# Tuning a minibinder against a PTS EIIA domain

The target is a PTS EIIA type-2 domain-containing protein from Clostridiaceae.

Target sequence: MDKVTSIFQKNHIKLNIDIRHKEETLRYLAELALDVGVSHDLVQTYESMLKREGEFTTGFGEGFAIPHAKCASIVKPGVFLVKLKSPIDWNAIDGEPVSLIIGLLTPAENNGSIHLTLLASLSRKLMEEDFKKRFFLSHDQDELFNLITEALTAFENE

Starting binder: NDETYEDILDRVKAINRAAKIAKEEDDDEGLDGVIKMIKELMKHVIEFAKDNKDDEDIVKKAKHLFMYLFVLITELLDALDDDD

Folding the sequences together gives this model.
């Protein structure tokens, strides 16, 4: 209960978002992180995600991107879901456009690998065909909340 | 093409060993080199999956290797950017 609830809440989910560019989507995630108290510095959060994206695409493929950053402006780990109205270019590794954005923001500290563990857990669930289909077909915030919580619960049990 | 899943897995294991050494030695040039190899292998894994699209088990295994590399490259990029 407490670990998943502390990193993911329903107000971290935004649906039907009409943003057409990757960089604007990253800024939107930073704004969301600030609004819900996961971040205390919009600009630093945005720039950290942008820097990470510039190193190598976070476009996981098959319509998903997992933009992420580990930076000092993040006060607690946070997971976010943004479902775009239309797929956009993310320079994904498989060349496909992206409409499902799972943001992952973690504090700069330290020898923890919490963001890598969360990334692995999310990635593992995204390999499951039924799980992916539920994501693409759902417009229900409660259903999407339960799907992400399921993936994060696997992290908690590890 | 004679390449098997086991051949690709061996390349992943070699990359993982190189990544560990570069991280432990704080070797930025080594990290850059391993990152480049990971990028190339990730693209190759996608093509391998396409070439074997009718074998559901091989495609699933290839996707798992892709996932592993995606997490590994993220770890190495963090190591390059780490402000101690």

Every structure and outcome here is computed, with nothing measured in the lab.

## Step 1: Positions 66, 71 and 78

The binder takes three substitutions: phenylalanine 66 to tyrosine, valine 71 to alanine and aspartate 78 to threonine. The originals touch the target's Phe60/Ile93, Leu119/Ala120 and His115, respectively.

Predicted affinity is much lower. No reliable pose emerges, so the cause is unclear.

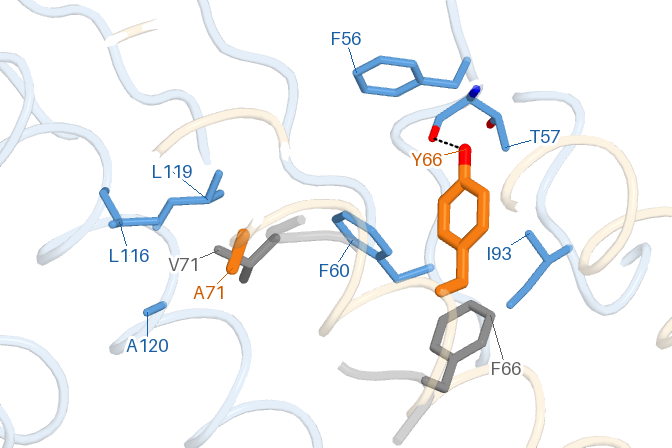
Phenylalanine 66 to tyrosine and valine 71 to alanine near Phe60 and Leu119, with old side chains gray, new ones orange and target residues blue. Only one of the repeated predictions is pictured each time, with dashes for its possible hydrogen bonds; the text counts only contacts that most of the models share.

## Step 2: Positions 43, 60, 66 and 73

Lysines 43 and 60 change to glutamate, phenylalanine 66 to tryptophan and isoleucine 73 to phenylalanine. Between them, the originals contact the target's Phe56, Phe60 and Ile93 and graze Met127.

The set is predicted to be deleterious. Binder Trp66 loses target Phe60, and binder Glu60 approaches target Glu129, suggesting poorer packing plus repulsion.

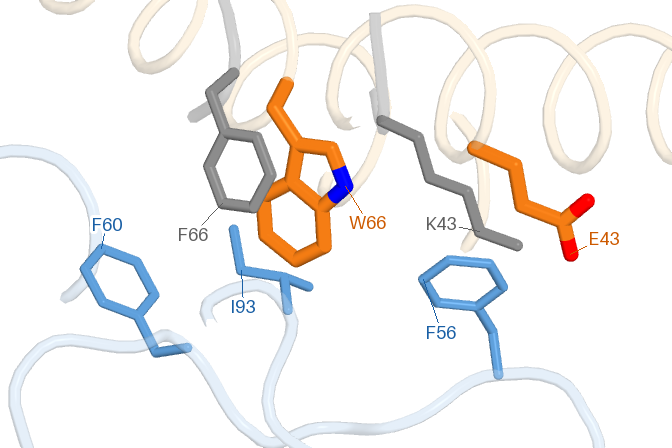
Phenylalanine 66 to tryptophan and lysine 43 to glutamate, with target Phe56, Phe60 and Ile93.

## Step 3: Positions 42, 60, 63 and 71

Next come methionine 42 to leucine, lysine 60 to glutamate, lysine 63 to arginine and valine 71 to methionine. The old residues meet the target's Phe56, Met127 (faintly), Glu62 and Leu119/Ala120, respectively.

Predicted affinity is lower. Binder Arg63 adds a salt bridge to target Glu129 and Met71 reaches target Leu116, although binder Phe70 loses target Leu119. The contacts offer no clear explanation.

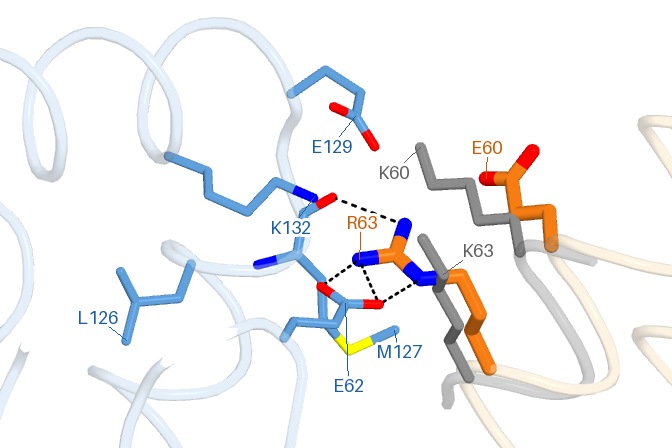
Lysine 63 to arginine and lysine 60 to glutamate, with target Glu62, Met127 and Glu129.

## Step 4: Position 46

The sole substitution is isoleucine 46 to leucine, where the binder's second helix rests on target Ile93 and Asp94.

This is predicted to be beneficial and joins the parent sequence. Leucine keeps both contacts, and binder Phe70 now reaches target Ile93, so the altered branching may help neighbors pack.

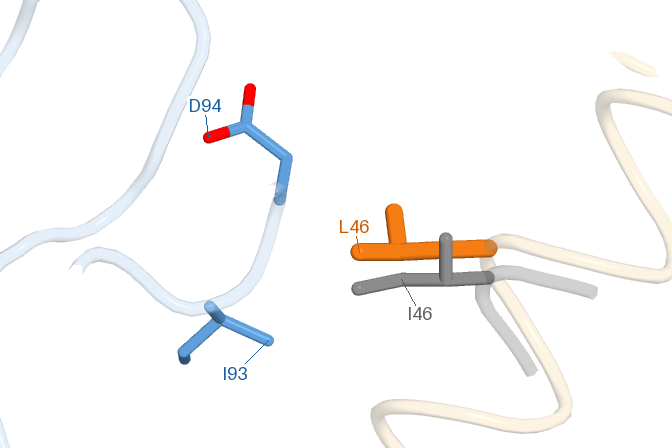
Isoleucine 46 to leucine beside target Ile93 and Asp94.

## Step 5: Positions 39, 46, 64 and 75

This step changes lysine 39 to isoleucine, leucine 46 to phenylalanine, histidine 64 to tyrosine and glutamate 75 to valine. Lys39 hydrogen-bonds to the target's Glu55 backbone, Leu46 touches target Ile93/Asp94, Glu75 touches target Leu116, and His64 has no stable partner.

Predicted affinity falls sharply. Isoleucine cannot make the hydrogen bond and Phe46 loses target Ile93, either of which could contribute.

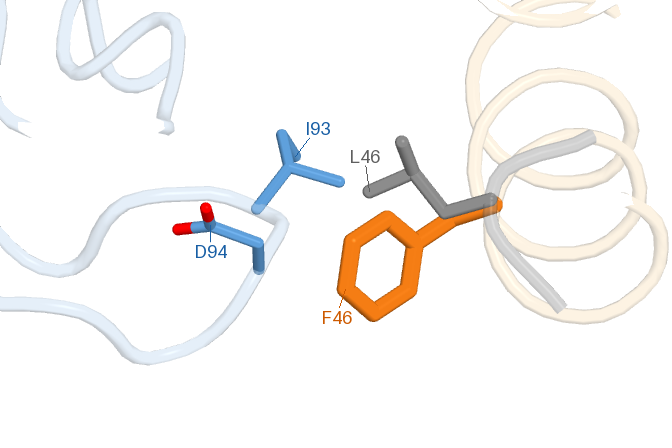
Leucine 46 to phenylalanine beside target Ile93 and Asp94.

## Step 6: Positions 46, 73 and 77

Leucine 46 and isoleucine 73 both change to valine, and leucine 77 to aspartate. They start against the target's Ile93/Asp94, Phe56 and Arg52/Glu55, respectively.

The combination is predicted to be strongly deleterious. The binder shifts, and its Asp77 sits near target Glu55, plausibly trading packing for repulsion.

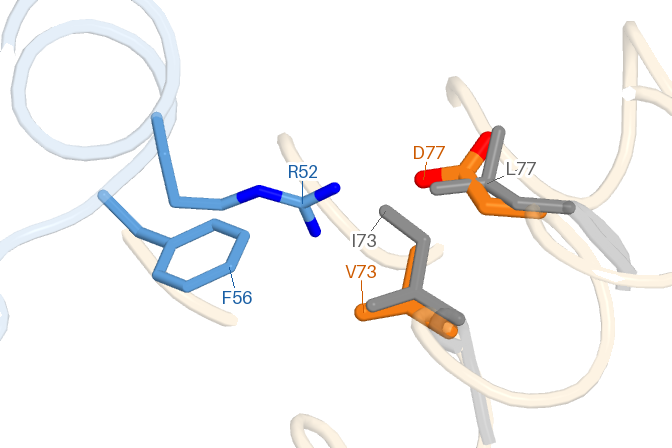
Leucine 77 to aspartate and isoleucine 73 to valine near target Arg52 and Phe56, with the old binder overlaid on the new pose.

## Step 7: Positions 67 and 74

In the binder's third helix, methionine 67 changes to valine and threonine 74 to aspartate. Met67 lies against target Ser123, and Thr74 against target His68, Leu116 and Leu119.

Predicted affinity is higher, and both enter the parent sequence. Val67 also touches target Arg124 and Met127. Asp74 forms a salt bridge with target Arg52 and a hydrogen bond with His68, partners that probably suit its negative charge.

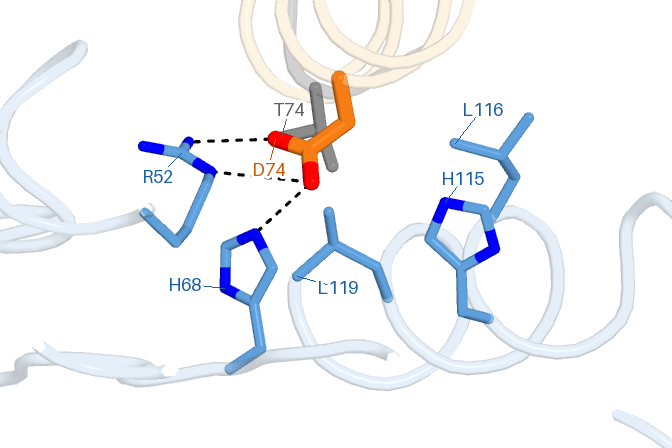
Threonine 74 to aspartate among target Arg52, His68 and His115.

## Step 8: Position 70

The substitution is phenylalanine 70 to glutamine. The ring nestles against the target's Phe60, Ile93 and Leu119.

Predicted affinity is far lower. Glutamine hydrogen-bonds to target Ser123 but loses Ile93 and Leu119. A polar amide seems a poor match for this oily patch.

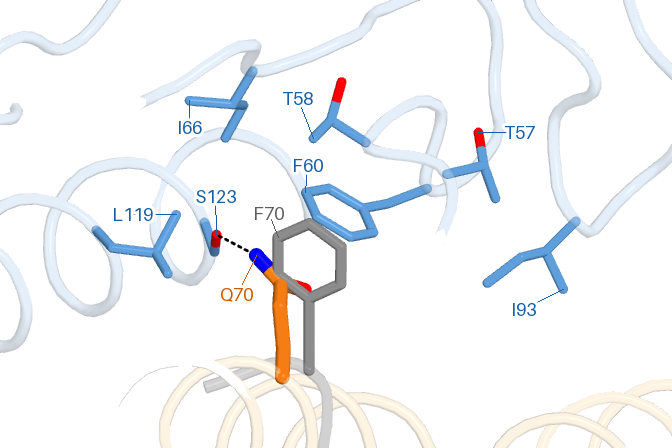
Phenylalanine 70 to glutamine among target Phe60, Leu119 and Ser123.

## Step 9: Positions 46, 73 and 78

Here the binder changes leucine 46 to valine, isoleucine 73 to leucine and aspartate 78 to isoleucine. The first two touch target Asp94 and Phe56, while Asp78 pairs with target Lys70.

The trio is predicted to be beneficial and carries forward. Val46 meets target Ile93, Leu73 keeps Phe56, and Ile78 lies against target Lys70 and Leu116. Nonpolar packing may outweigh an exposed salt bridge, whose attraction water weakens.

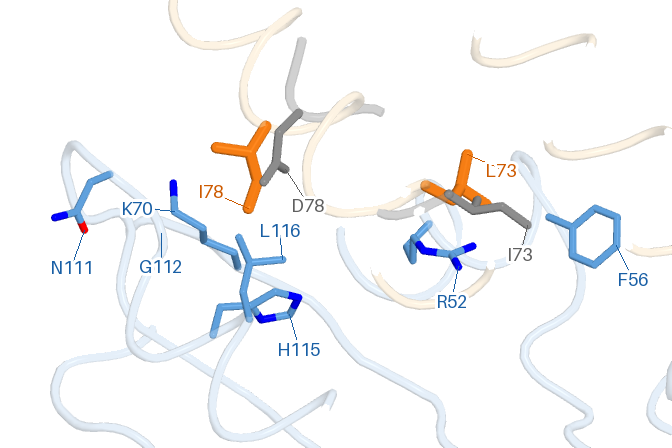
Aspartate 78 to isoleucine and isoleucine 73 to leucine, with target Phe56, Lys70 and Leu116.

## Step 10: Positions 63, 73 and 77

Lysine 63 and leucine 73 change to glutamate, and leucine 77 to methionine. Lys63 bridges the target's Glu62 and Glu129, while the leucines touch target Phe56 and Glu55.

Predicted affinity drops steeply. Glu73 gains a salt bridge to target Arg52, but Glu63 loses both of its bridges and faces target Glu129. That charge reversal is a likely cost.

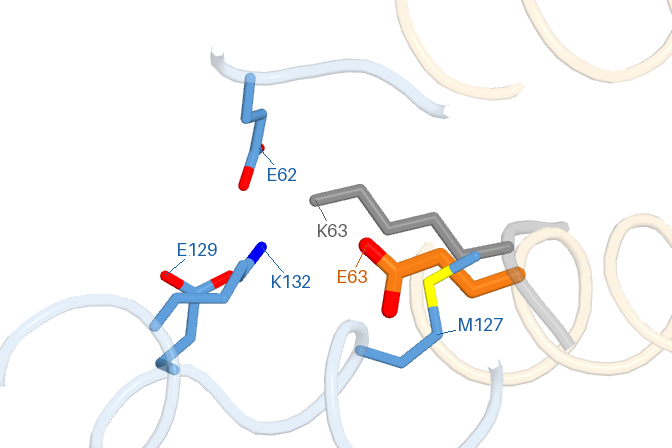
Lysine 63 to glutamate near target Glu62, Glu129 and Lys132.

## Step 11: Positions 39 and 77

The substitutions are lysine 39 to tyrosine and leucine 77 to phenylalanine. Both originals contact target Glu55, the lysine through a salt bridge and a backbone hydrogen bond.

The pair is predicted to be highly deleterious. Tyr39 still hydrogen-bonds to Glu55 but cannot pair charges with it. Phe77 adds contact with target Arg52, though its bulk may also matter.

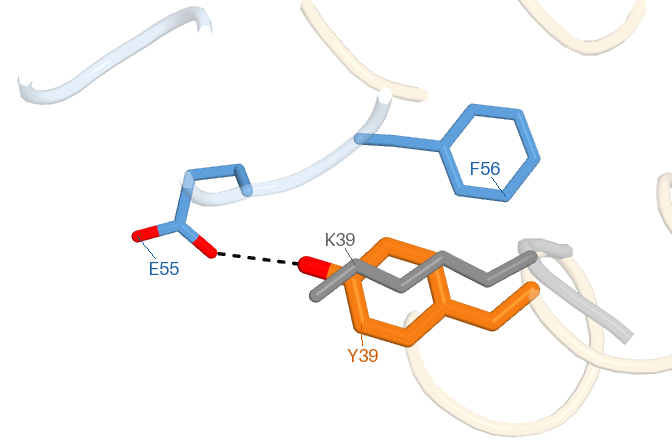
Lysine 39 to tyrosine beside target Glu55 and Phe56.

## Step 12: Position 74

This step reverts aspartate 74 to threonine. The aspartate pairs with target Arg52 and hydrogen-bonds to His68 and His115.

Predicted affinity is much lower. The binder shifts, leaving Thr74 touching only target Leu116. Tested alone, this substitution suggests that the carboxylate anchors the parent's pose.

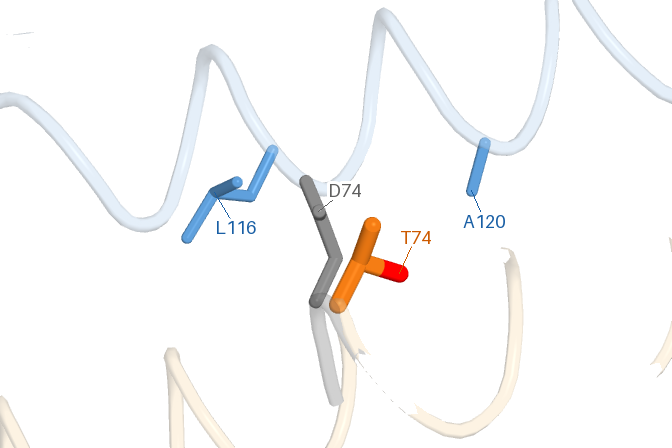
Aspartate 74 to threonine near target Leu116 and Ala120, with the old binder overlaid on the new pose.

## Step 13: Positions 50, 67, 70 and 82

The binder changes lysine 50 to tyrosine, valine 67 to alanine, phenylalanine 70 to valine and aspartate 82 to proline. Lys50 grazes target Asp94, and Asp82 has no lasting contact. Val67 touches the target's Phe60, Ser123 and Met127, and Phe70 its Thr58, Phe60, His68 and Leu119.

Predicted affinity is higher, so all four join the parent sequence. Val70 keeps target Phe60 and Leu119, Pro82's backbone hydrogen-bonds to target Lys70, and binder Asp81 pairs with target Lys51. Smaller side chains may let the helix settle, or proline may steady the tail.

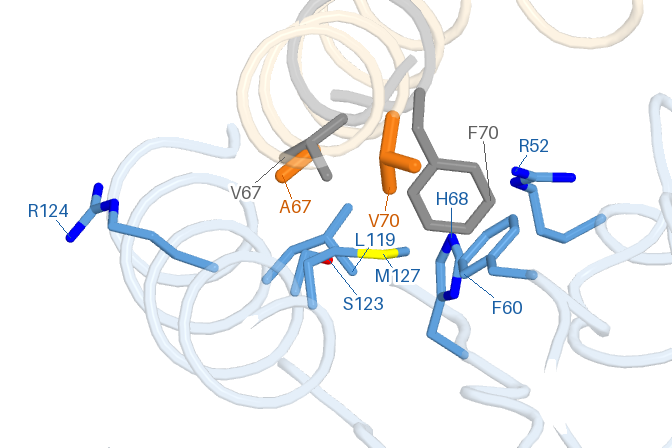
Phenylalanine 70 to valine and valine 67 to alanine, with target Phe60, Leu119 and Ser123.

## Step 14: Positions 70, 73, 81 and 82

This step changes valine 70 to phenylalanine, leucine 73 to valine, aspartate 81 to glutamine and proline 82 to aspartate. These contact the target's Phe60/Leu119, Phe56, Lys51 and Lys70, respectively.

The set is predicted to be strongly deleterious. The restored ring touches more of the target, but the tail loses its salt bridge and hydrogen bond, which may explain part of the decline.

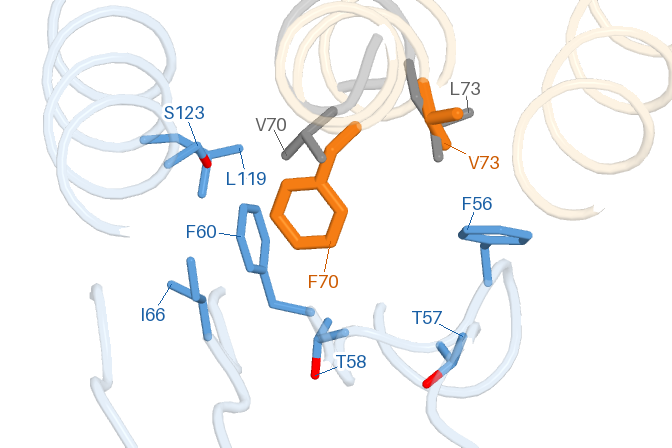
Valine 70 to phenylalanine and leucine 73 to valine, with target Phe56, Phe60 and Leu119.

## Step 15: Positions 43, 70 and 78

The substitutions are lysine 43 to arginine, valine 70 to aspartate and isoleucine 78 to glutamate. The originals lie against the target's Phe56/Ile93, Phe60/Leu119 and Lys70/Leu116, respectively.

Predicted affinity is far lower. The pose moves, Asp70 pairs with target Arg52, and Glu78 only brushes target Lys70. The new salt bridge apparently cannot replace the lost nonpolar packing.

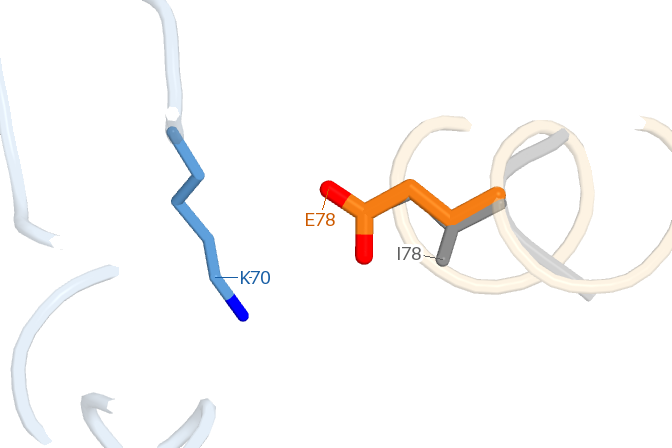
Isoleucine 78 to glutamate near target Lys70, with the old binder overlaid on the new pose.

## What this target wants

The best design comes from step 13, with a confidently modelled interface and much higher predicted affinity than the start.

Final binder: NDETYEDILDRVKAINRAAKIAKEEDDDEGLDGVIKMIKELMKHVVEFAYDNKDDEDIVKKAKHLFAYLVVLLDELLIALDPDD

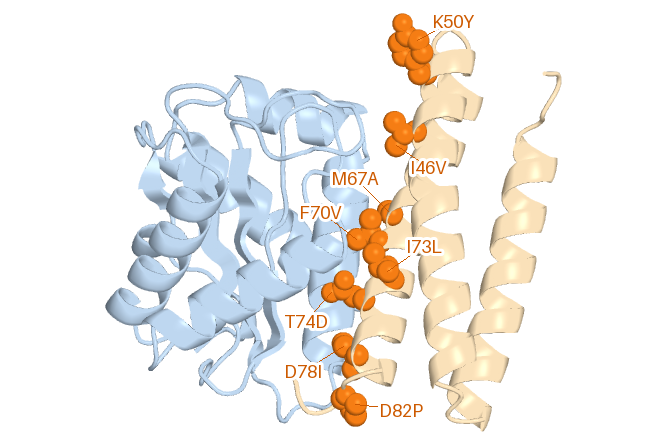
The final complex, with the target pale blue, the binder pale orange and side chains that differ from the start as orange spheres.

The predictions favor a nonpolar face on the binder: Met42, Val46, Phe66, Val70, Val71, Leu73 and Ile78 cover the target's Phe56, Phe60, Ile93, Leu116 and Leu119. Moderate size is often enough, as is alanine at binder position 67.

They also favor matched charges, most clearly binder Asp74 against target Arg52, His68 and His115. Evidence from grouped substitutions supports binder Lys39 by target Glu55, Lys63 by target Glu62 and Glu129, and an Asp81–Pro82 tail by target Lys51 and Lys70.

The predictions argue against polar residues at binder position 70 and, less directly, against acids at 63 or 77 and replacing Leu77 at all. An extra contact is a poor trade if it costs the nonpolar packing or an anchoring charge pair.